# Mutating a nanobody against nuclear transport factor 2

The target was nuclear transport factor 2 from Cyanophyceae.

Target sequence: MTTTTYQTPILPDLTVPVVMGYFRSLNAGDCPQTAQYFAPYGELHPPFQGGIVGVEAIEAYLEAEAQSLTCFPEQATVQTAGDGCQLVQVRGHVKTPHFSVPVAWTFNLNSQSQIERVEIRLLASPEQLLELQQFG

Starting nanobody, numbered sequentially along the chain: QLQLVESGGGLVQAGGSMRLSCAASGTVTPDAMGWHRQAPGKQRELVAKIDDRGTGYDDSVKGRFTISRDNTKNTVYLQMNSLKVEDTAVYYCAAVLGRRWPELYWGQGTQVTVSS

Structure prediction before any mutation:
């Protein structure tokens, strides 16, 4: 069992291993590992369009569209149901080659700590993205 | 996939007016469009923005610049009145188009030079 500890207030309340693993593997570019954190029919919901269902489809999406993204989780809250299912709400930002945008993730975890659903919401509107500087 | 083609720049006297155009070529309508400018030695800054919900302007151009959009031509315009020497810059058209993650597209830029 491997525990990751952050030095500053990244996840001030509780460390949820599967969520931290998701961000670690995603940021490392390990798309197969990132997809394996999902339940067999788990869903990944990007900011603008409907969800991607299933481990194979999620891996393909990550390979095609997420390689240039780096996620920076900064704050999290965890709610645990009596059956062991968890709701993990994360706030932070995502950095692309072009800009950095504030983001909220909502993870629904089943009782086996697999991701049943992660919803990704931009905390900025499309016209607000026009205010962001291009990194060059 | 999206291409932005700017036109309308050039030389103008202070106090004068100029209209910039930016046509978006492609099969989809951008979610938002706007104009940035970059003066020599300065960072690129947002000047005006437009989407389906409204418009927005930098304080330095309010009351002088007007952004508008012709959805039938996928074209955005920047009407610039009461031009000042400080408005001298390369003006860039920008567009946001998102399928799953937003993408930011830029035009090639058009020079606006305001002489006193």
């Amino acid at each position: 069992m491997t525990t990751t500890t952050y030095q500053t207030p990244i996840l001030p309340d509780l460390t949820v291993p599967v969520v931290m693993g998701y961000f670690r593997s995603l940021n490392a570019g390990d798309c197969p590992q990132t997809a394996q954190y999902f339940a067999p029919y788990g869903e990944l919901h990007p900011p603008f369009q409907g969800g991607i269902v299933g481990v194979e489809a999620i891996e393909a999406y990550l390979e095609a569209e997420a390689q240039s993204l780096t996620c920076f989780p900064e704050q999290a809250t965890v709610q645990t149901a009596g059956d062991g299912c968890q709701l993990v709400q994360v706030r932070g930002h995502v950095k692309t080659p072009h800009f950095s945008v504030p983001v909220a993730w909502t993870f629904n975890l089943n009782s086996q700590s697999q991701i049943e659903r992660v919803e990704i919401r931009l905390l900025a509107s499309p016209e607000q993205l026009l205010e962001l500087q291009q990194f060059g | 996939q999206l291409q932005l083609v700017e036109s309308g720049g050039g030389l103008v006297q202070a106090g004068g007016s100029m209209r910039l155009s930016c046509a978006a070529s492609g099969t989809v309508t951008p979610d938002a469009m706007g104009w940035h400018r970059q003066a020599p030695g300065k960072q690129r800054e947002l000047v005006a923005k437009i989407d389906d919900r409204g418009t927005g302007y930098d304080d330095s151009v309010k009351g002088r610049f007007t952004i508008s959009r012709d959805n039938t031509k996928n074209t955005v315009y920047l009407q610039m009145n009461s031009l000042k020497v400080e408005d001298t810059a390369v003006y860039y058209c920008a567009a946001v188009l998102g399928r799953r993650w937003p993408e930011l597209y830029w035009g090639q830029g058009t020079q606006v030079t305001v002489s006193s």

All structures here were computed, and the effect of each mutation was inferred from the predicted interface, not measured.

## 1. K49Y

The CDR2 mutation K49Y was predicted to diminish binding. The nanobody's Lys49 had rested against target Glu127 and formed a salt bridge with target Glu131. Tyrosine cannot supply that positive charge, which may have mattered in this sequence, although the mutant could not be placed reliably enough to tell. The starting design remained the template, the best sequence so far and the basis for the next mutant.

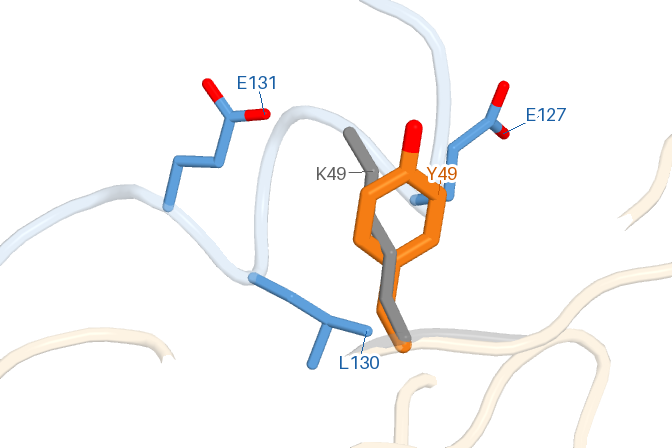
K49Y laid onto the template's pose, with the old side chain in gray, the new one in orange and target Glu127, Leu130 and Glu131 in blue. Only one of the repeated predictions is pictured each time, with dashes for its possible hydrogen bonds; some don't hold up in repeat predictions, and the text doesn't count them.

## 2. G34I and V96Y

With G34I in CDR1 and V96Y in CDR3, predicted affinity decreased. In the template, Gly34 grazed target Leu130, while Val96 sat against target Leu129 and Leu130, a hydrophobic patch on a helix. The mutant had no dependable pose. Its larger side chains may have crowded that helix, but neither could be blamed individually, and both were dropped.

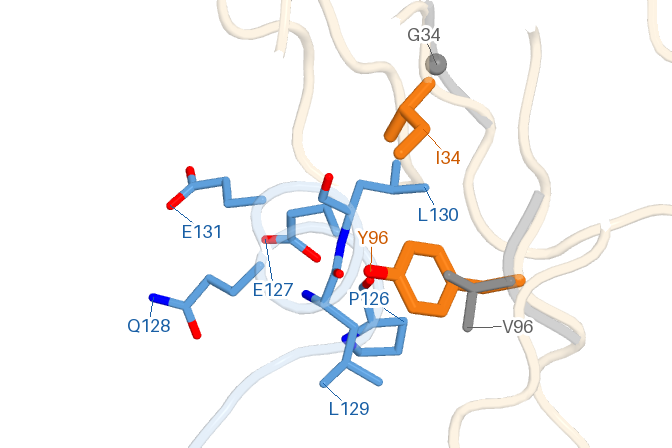
G34I and V96Y laid onto the template's pose beside target residues Pro126 through Glu131.

## 3. W101S

The CDR3 mutant W101S came out behind in the prediction. The nanobody's Trp101 had nestled among target Pro47, Leu69, Val94, Ile120 and Leu122 and made a hydrogen bond to target Tyr61. Serine is small and polar, so it probably left this hydrophobic pocket unfilled, though the mutant's position was uncertain. Tryptophan stayed.

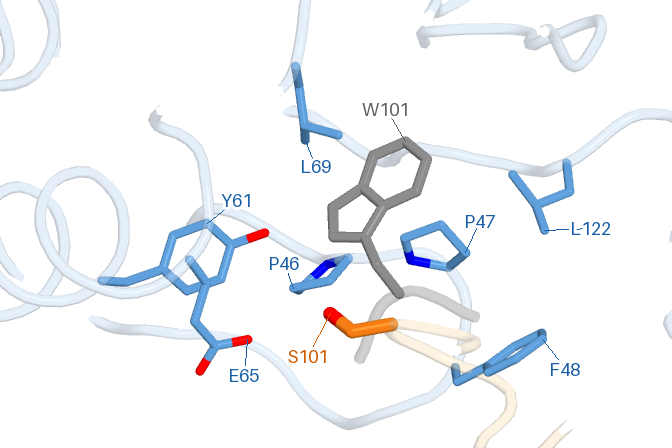
W101S superimposed on the template's pose, with target Pro47, Tyr61, Leu69 and Leu122 among its neighbors.

## 4. A32G

A32G, in CDR1, was predicted to destabilize the complex and was not kept. The nanobody's Ala32 had leaned on target Pro126 and Glu127. Glycine removes the methyl group and makes the backbone more flexible. Either could have loosened the fit against the helix, and no trustworthy structure emerged to separate the two.

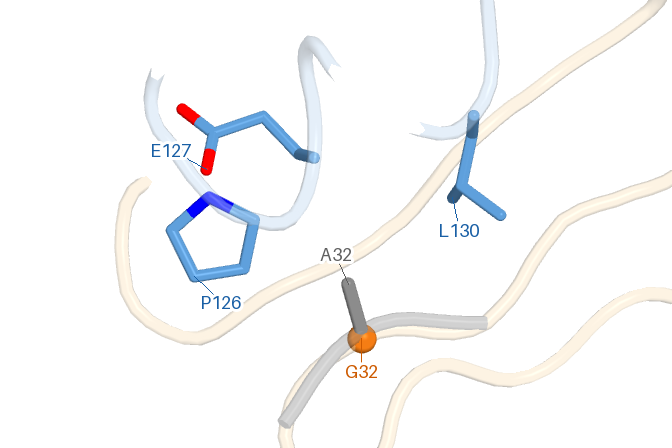
A32G laid onto the template's pose near target Pro126, Glu127 and Leu130.

## 5. D51S

Predicted affinity increased with D51S in CDR2. The nanobody's Asp51 had held a negative charge close to another, that of target Glu127. Serine stayed in contact with the glutamate and formed a hydrogen bond to it, so a likely repulsion gave way to an attraction.

Elsewhere, nanobody Arg53 gained a salt bridge to the same glutamate, and nanobody Leu104 gained a backbone hydrogen bond with target His98. This mutant became the template.

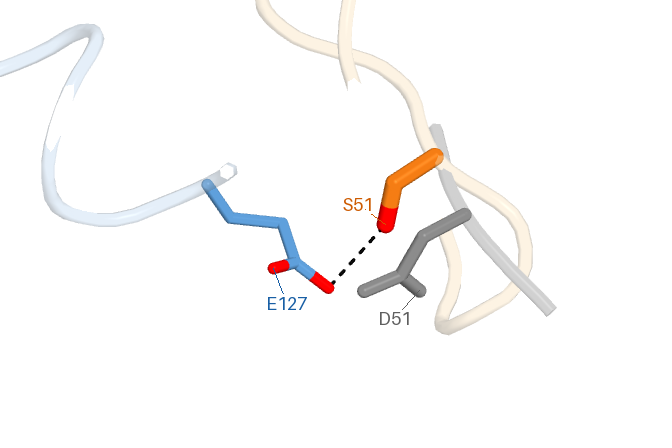
D51S beside target Glu127.

## 6. A94G and E103D

The mutant carrying A94G and E103D, both in CDR3, was predicted to bind worse. Nanobody position 94 only brushed target Leu130, whether alanine or glycine. The nanobody's Glu103 had lain against target His98, whereas the shorter aspartate found no consistent partner.

The backbone hydrogen bond between nanobody Leu104 and target His98 also disappeared, while one formed between the backbones of nanobody Arg100 and target Phe48. A looser hold on the histidine is a plausible cause, though the glycine may have contributed. Neither mutation was retained.

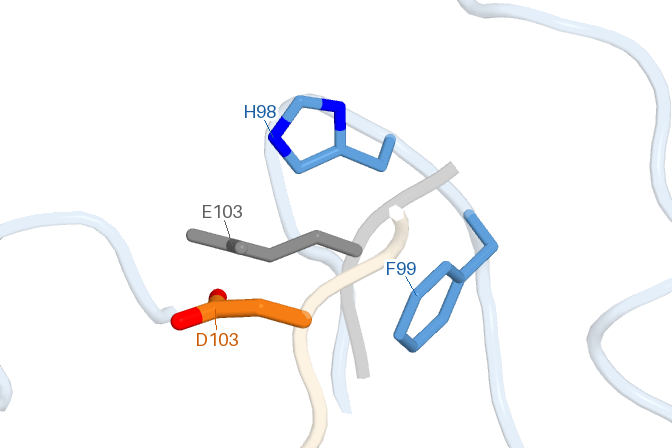
E103D with target His98 and Phe99.

## 7. K49Y

On the template containing Ser51, K49Y left predicted affinity about unchanged. The lysine's salt bridge to target Glu131 was lost, but the tyrosine settled against target Glu127, and the nanobody's framework residues His36 and Leu46 gained contact with target Leu130.

The new packing may have offset the missing charge. The same mutation had been unfavorable in the starting design, so its effect depended on the surrounding sequence. The template kept Lys49.

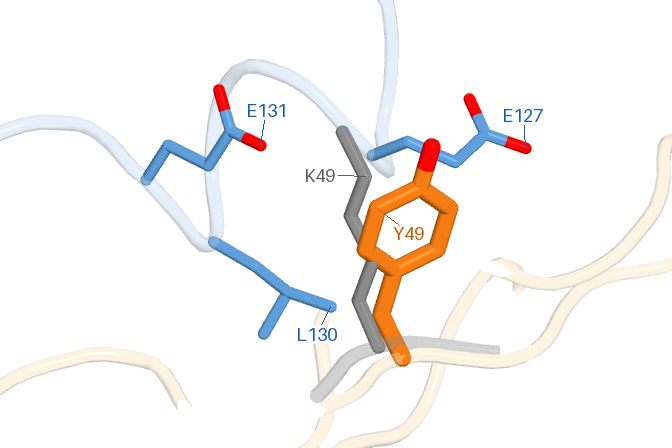
K49Y alongside target Glu127, Leu130 and Glu131.

## 8. R99L and W101M

Together, the CDR3 mutations R99L and W101M were predicted to diminish binding sharply. In the template, Arg99 made only glancing contact with target Phe48, while Trp101 filled the pocket lined by target Pro47, Leu69, Val94, Val103, Ile120 and Leu122.

The mutant's placement was unresolved. Methionine is hydrophobic, but its slim, flexible chain may be a poor substitute for a broad, rigid ring. Losing the arginine could also have mattered, and the pair was discarded.

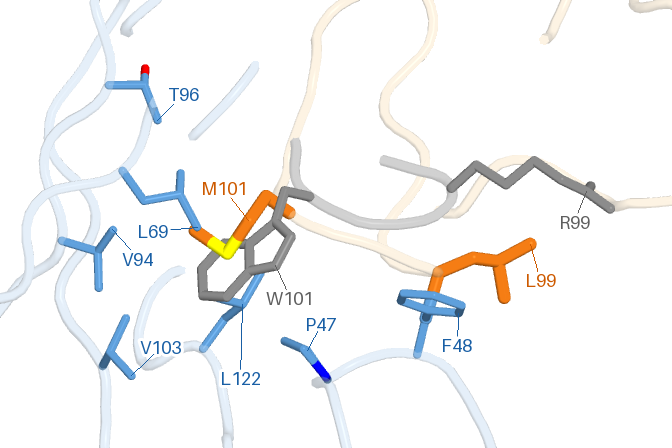
R99L and W101M with target residues including Pro47, Phe48, Leu69, Val94 and Leu122.

## 9. R100N and E103S

Combining R100N and E103S in CDR3 produced a near tie in the prediction. The template's Arg100 had a hydrogen bond to target Gln49 and a salt bridge to target Glu65, and asparagine hydrogen-bonded to both. At nanobody position 103, serine preserved the contact with target His98.

Neutral polar groups thus seemed able to stand in for these two charges, at least when swapped together. The template did not change.

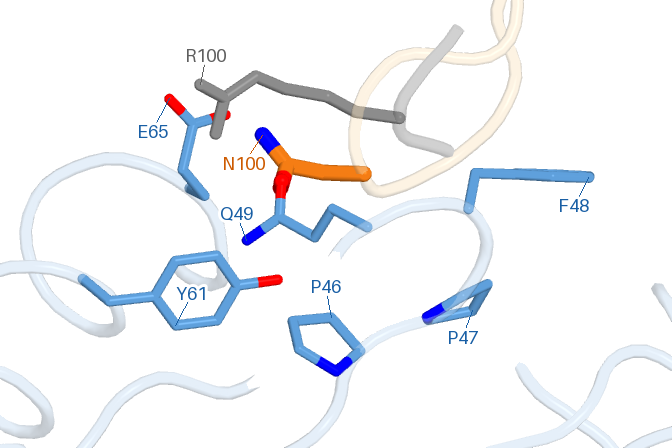
R100N near target Phe48, Gln49, Tyr61 and Glu65.

## 10. R100K

R100K was predicted to boost binding. Lysine kept the salt bridge to target Glu65 but gave up arginine's packing against that residue and its hydrogen bond to target Gln49. These contacts do not explain the gain, though the slimmer side chain may have been easier to accommodate. Lys100 joined Ser51 in the template.

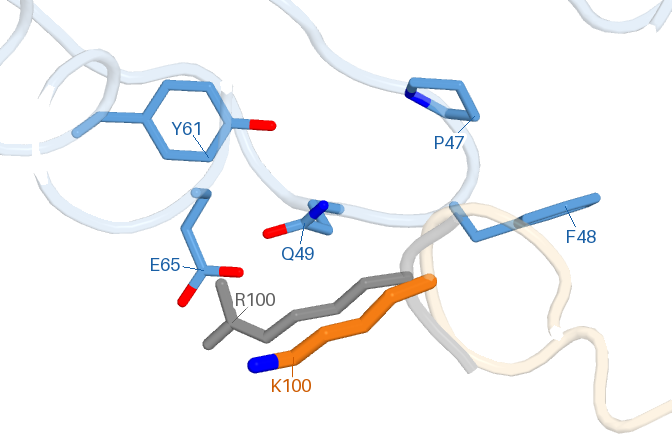
R100K with target Gln49, Tyr61 and Glu65 among the surrounding residues.

## 11. G34Y and L104F

Predicted affinity decreased steeply with G34Y in CDR1 and L104F in CDR3. The nanobody's Gly34 had just reached target Leu130, while its Leu104 lay against target His98 and Phe99 and shared a backbone hydrogen bond with the histidine.

No convincing arrangement of the complex emerged, and the mutations were set aside. Either ring might have been too bulky. Mutant 2 had also enlarged position 34 and lost ground, which suggests limited room there, but both tests included a second mutation.

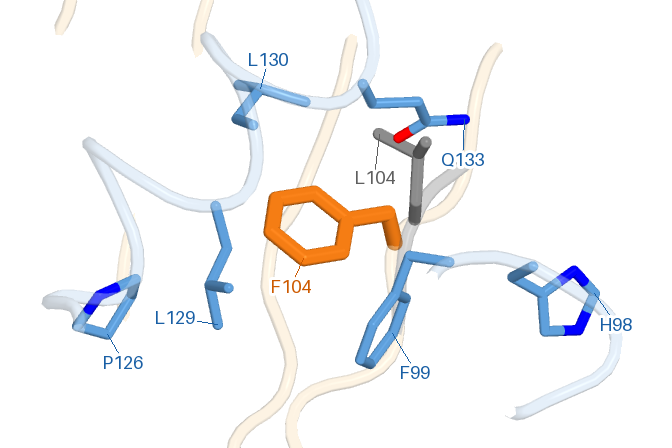
L104F near target His98, Phe99, Leu129 and Leu130.

## 12. A32V and K100Y

A32V in CDR1 and K100Y in CDR3 were together predicted to stabilize the complex. Valine touched the same target residues as alanine had, Pro126, Glu127 and Leu130, with more nonpolar surface to offer.

Contacts changed more at nanobody position 100. In place of lysine's salt bridge to target Glu65, tyrosine spread across target Pro46, Gln49, Ile52, Tyr61 and Glu65, and its backbone hydrogen-bonded to that of target Phe48. A ring with a polar tip plausibly suits this mix of nonpolar and polar groups, although this mutant alone could not apportion the credit. Both mutations entered the template.

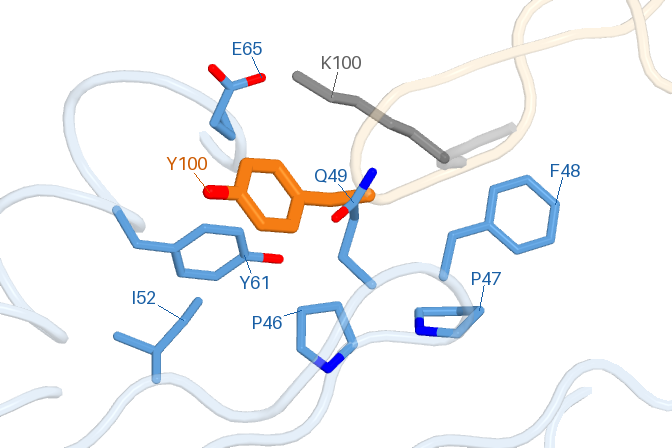
K100Y among target Pro46, Phe48, Gln49, Ile52, Tyr61 and Glu65.

## 13. W101G

The W101G mutant came out far behind in the prediction. The template's Trp101 had occupied the hydrophobic pocket and hydrogen-bonded to target Tyr61. Glycine has no side chain for either job and may also have slackened CDR3, though the mutant could not be positioned with confidence. As with serine and methionine, the result fitted a need for a large ring here, and tryptophan was retained.

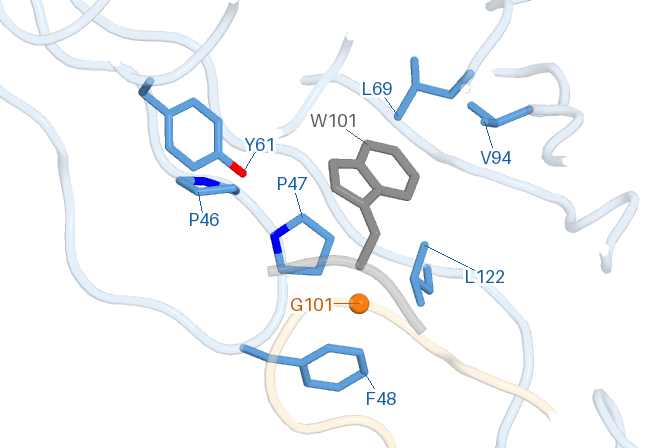
W101G with target residues including Pro47, Tyr61, Leu69, Val94 and Leu122.

## 14. P102V

With P102V in CDR3, the nanobody was predicted to bind worse. Its Pro102 had fitted against target Phe48, Phe99, Leu122 and Leu129. Valine kept these contacts except for Phe48, and the neighboring nanobody Glu103 lost touch with target His98.

Both side chains are nonpolar and similar in size, so proline's advantage probably lay in its ring shape and the restraint it places on the loop. Proline stayed in the template.

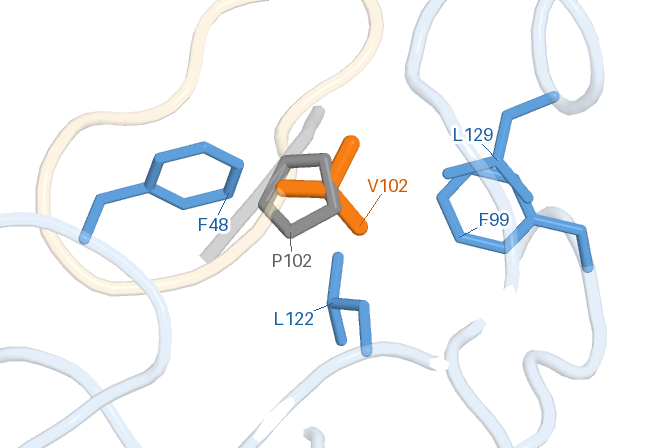
P102V amid target Phe48, Phe99, Leu122 and Leu129.

## 15. Y100R

Y100R, which restored the starting residue, was predicted to destabilize the complex substantially. Arginine formed a salt bridge with target Glu65 but lost tyrosine's broad packing and the backbone hydrogen bond to target Phe48. The losses ran along the loop: nanobody Trp101 no longer hydrogen-bonded to target Tyr61, and nanobody Pro102 parted from target Phe48.

With nanobody Val32 held constant, this comparison showed that tyrosine itself mattered, perhaps by helping to seat its neighbors. Tyr100 was kept.

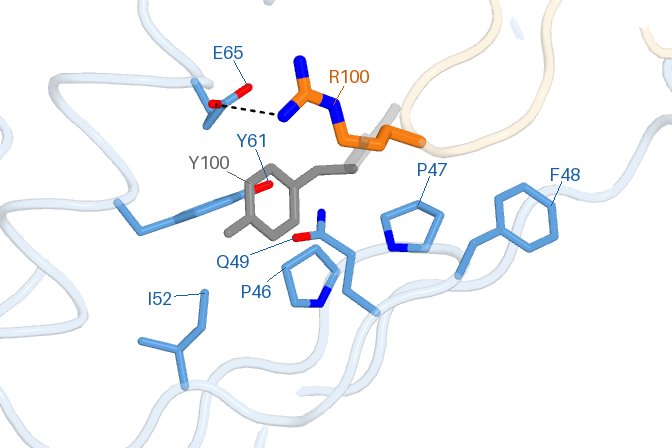
Y100R beside target Pro46, Phe48, Gln49, Ile52, Tyr61 and Glu65.

## The resulting design

Mutant 12 was the best overall. It differed from the start by A32V, D51S and R100Y and was predicted to bind far better, although confidence in its modelled interface was only moderate.

Final sequence: QLQLVESGGGLVQAGGSMRLSCAASGTVTPDVMGWHRQAPGKQRELVAKISDRGTGYDDSVKGRFTISRDNTKNTVYLQMNSLKVEDTAVYYCAAVLGRYWPELYWGQGTQVTVSS

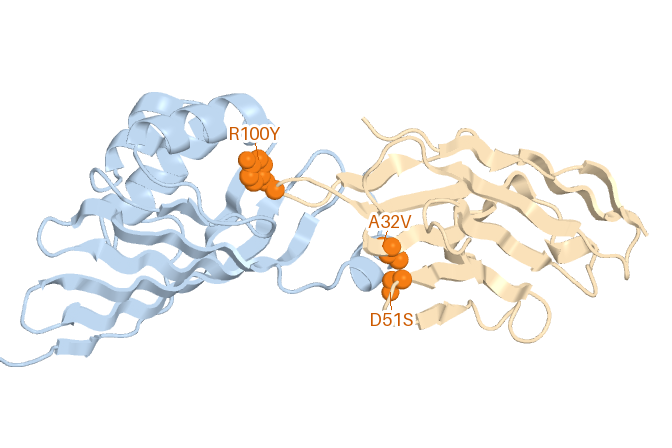
The whole final complex, with the target in pale blue, the nanobody in pale orange and the side chains changed by A32V, D51S and R100Y as orange spheres.

## What this target wants from a binder

The predictions favored an interface built around three consecutive CDR3 residues: tyrosine at 100 to cover the surface around target Ile52 and Tyr61, tryptophan at 101 to fill the hydrophobic pocket, and proline at 102 to meet target Phe48 and Phe99. Nearby, nanobody positions 103 and 104 held target His98, with glutamate or serine at the first and leucine at the second.

Along the target's acidic helix, they favored a small, neutral hydrogen-bond donor at nanobody position 51, with the nanobody's Arg53 and Lys49 pairing with target Glu127 and Glu131. The lysine could give way to tyrosine once Ser51 was present. Compact nonpolar side chains at nanobody positions 32 and 96 covered the helix's proline and leucines.

The predictions argued against placing a negative charge beside target Glu127, shrinking nanobody residue 32 or 101, replacing its Pro102 with valine, or trading its Tyr100 for arginine. They also disfavored extra bulk at nanobody positions 34, 96 and 104, though that evidence came only from paired mutations.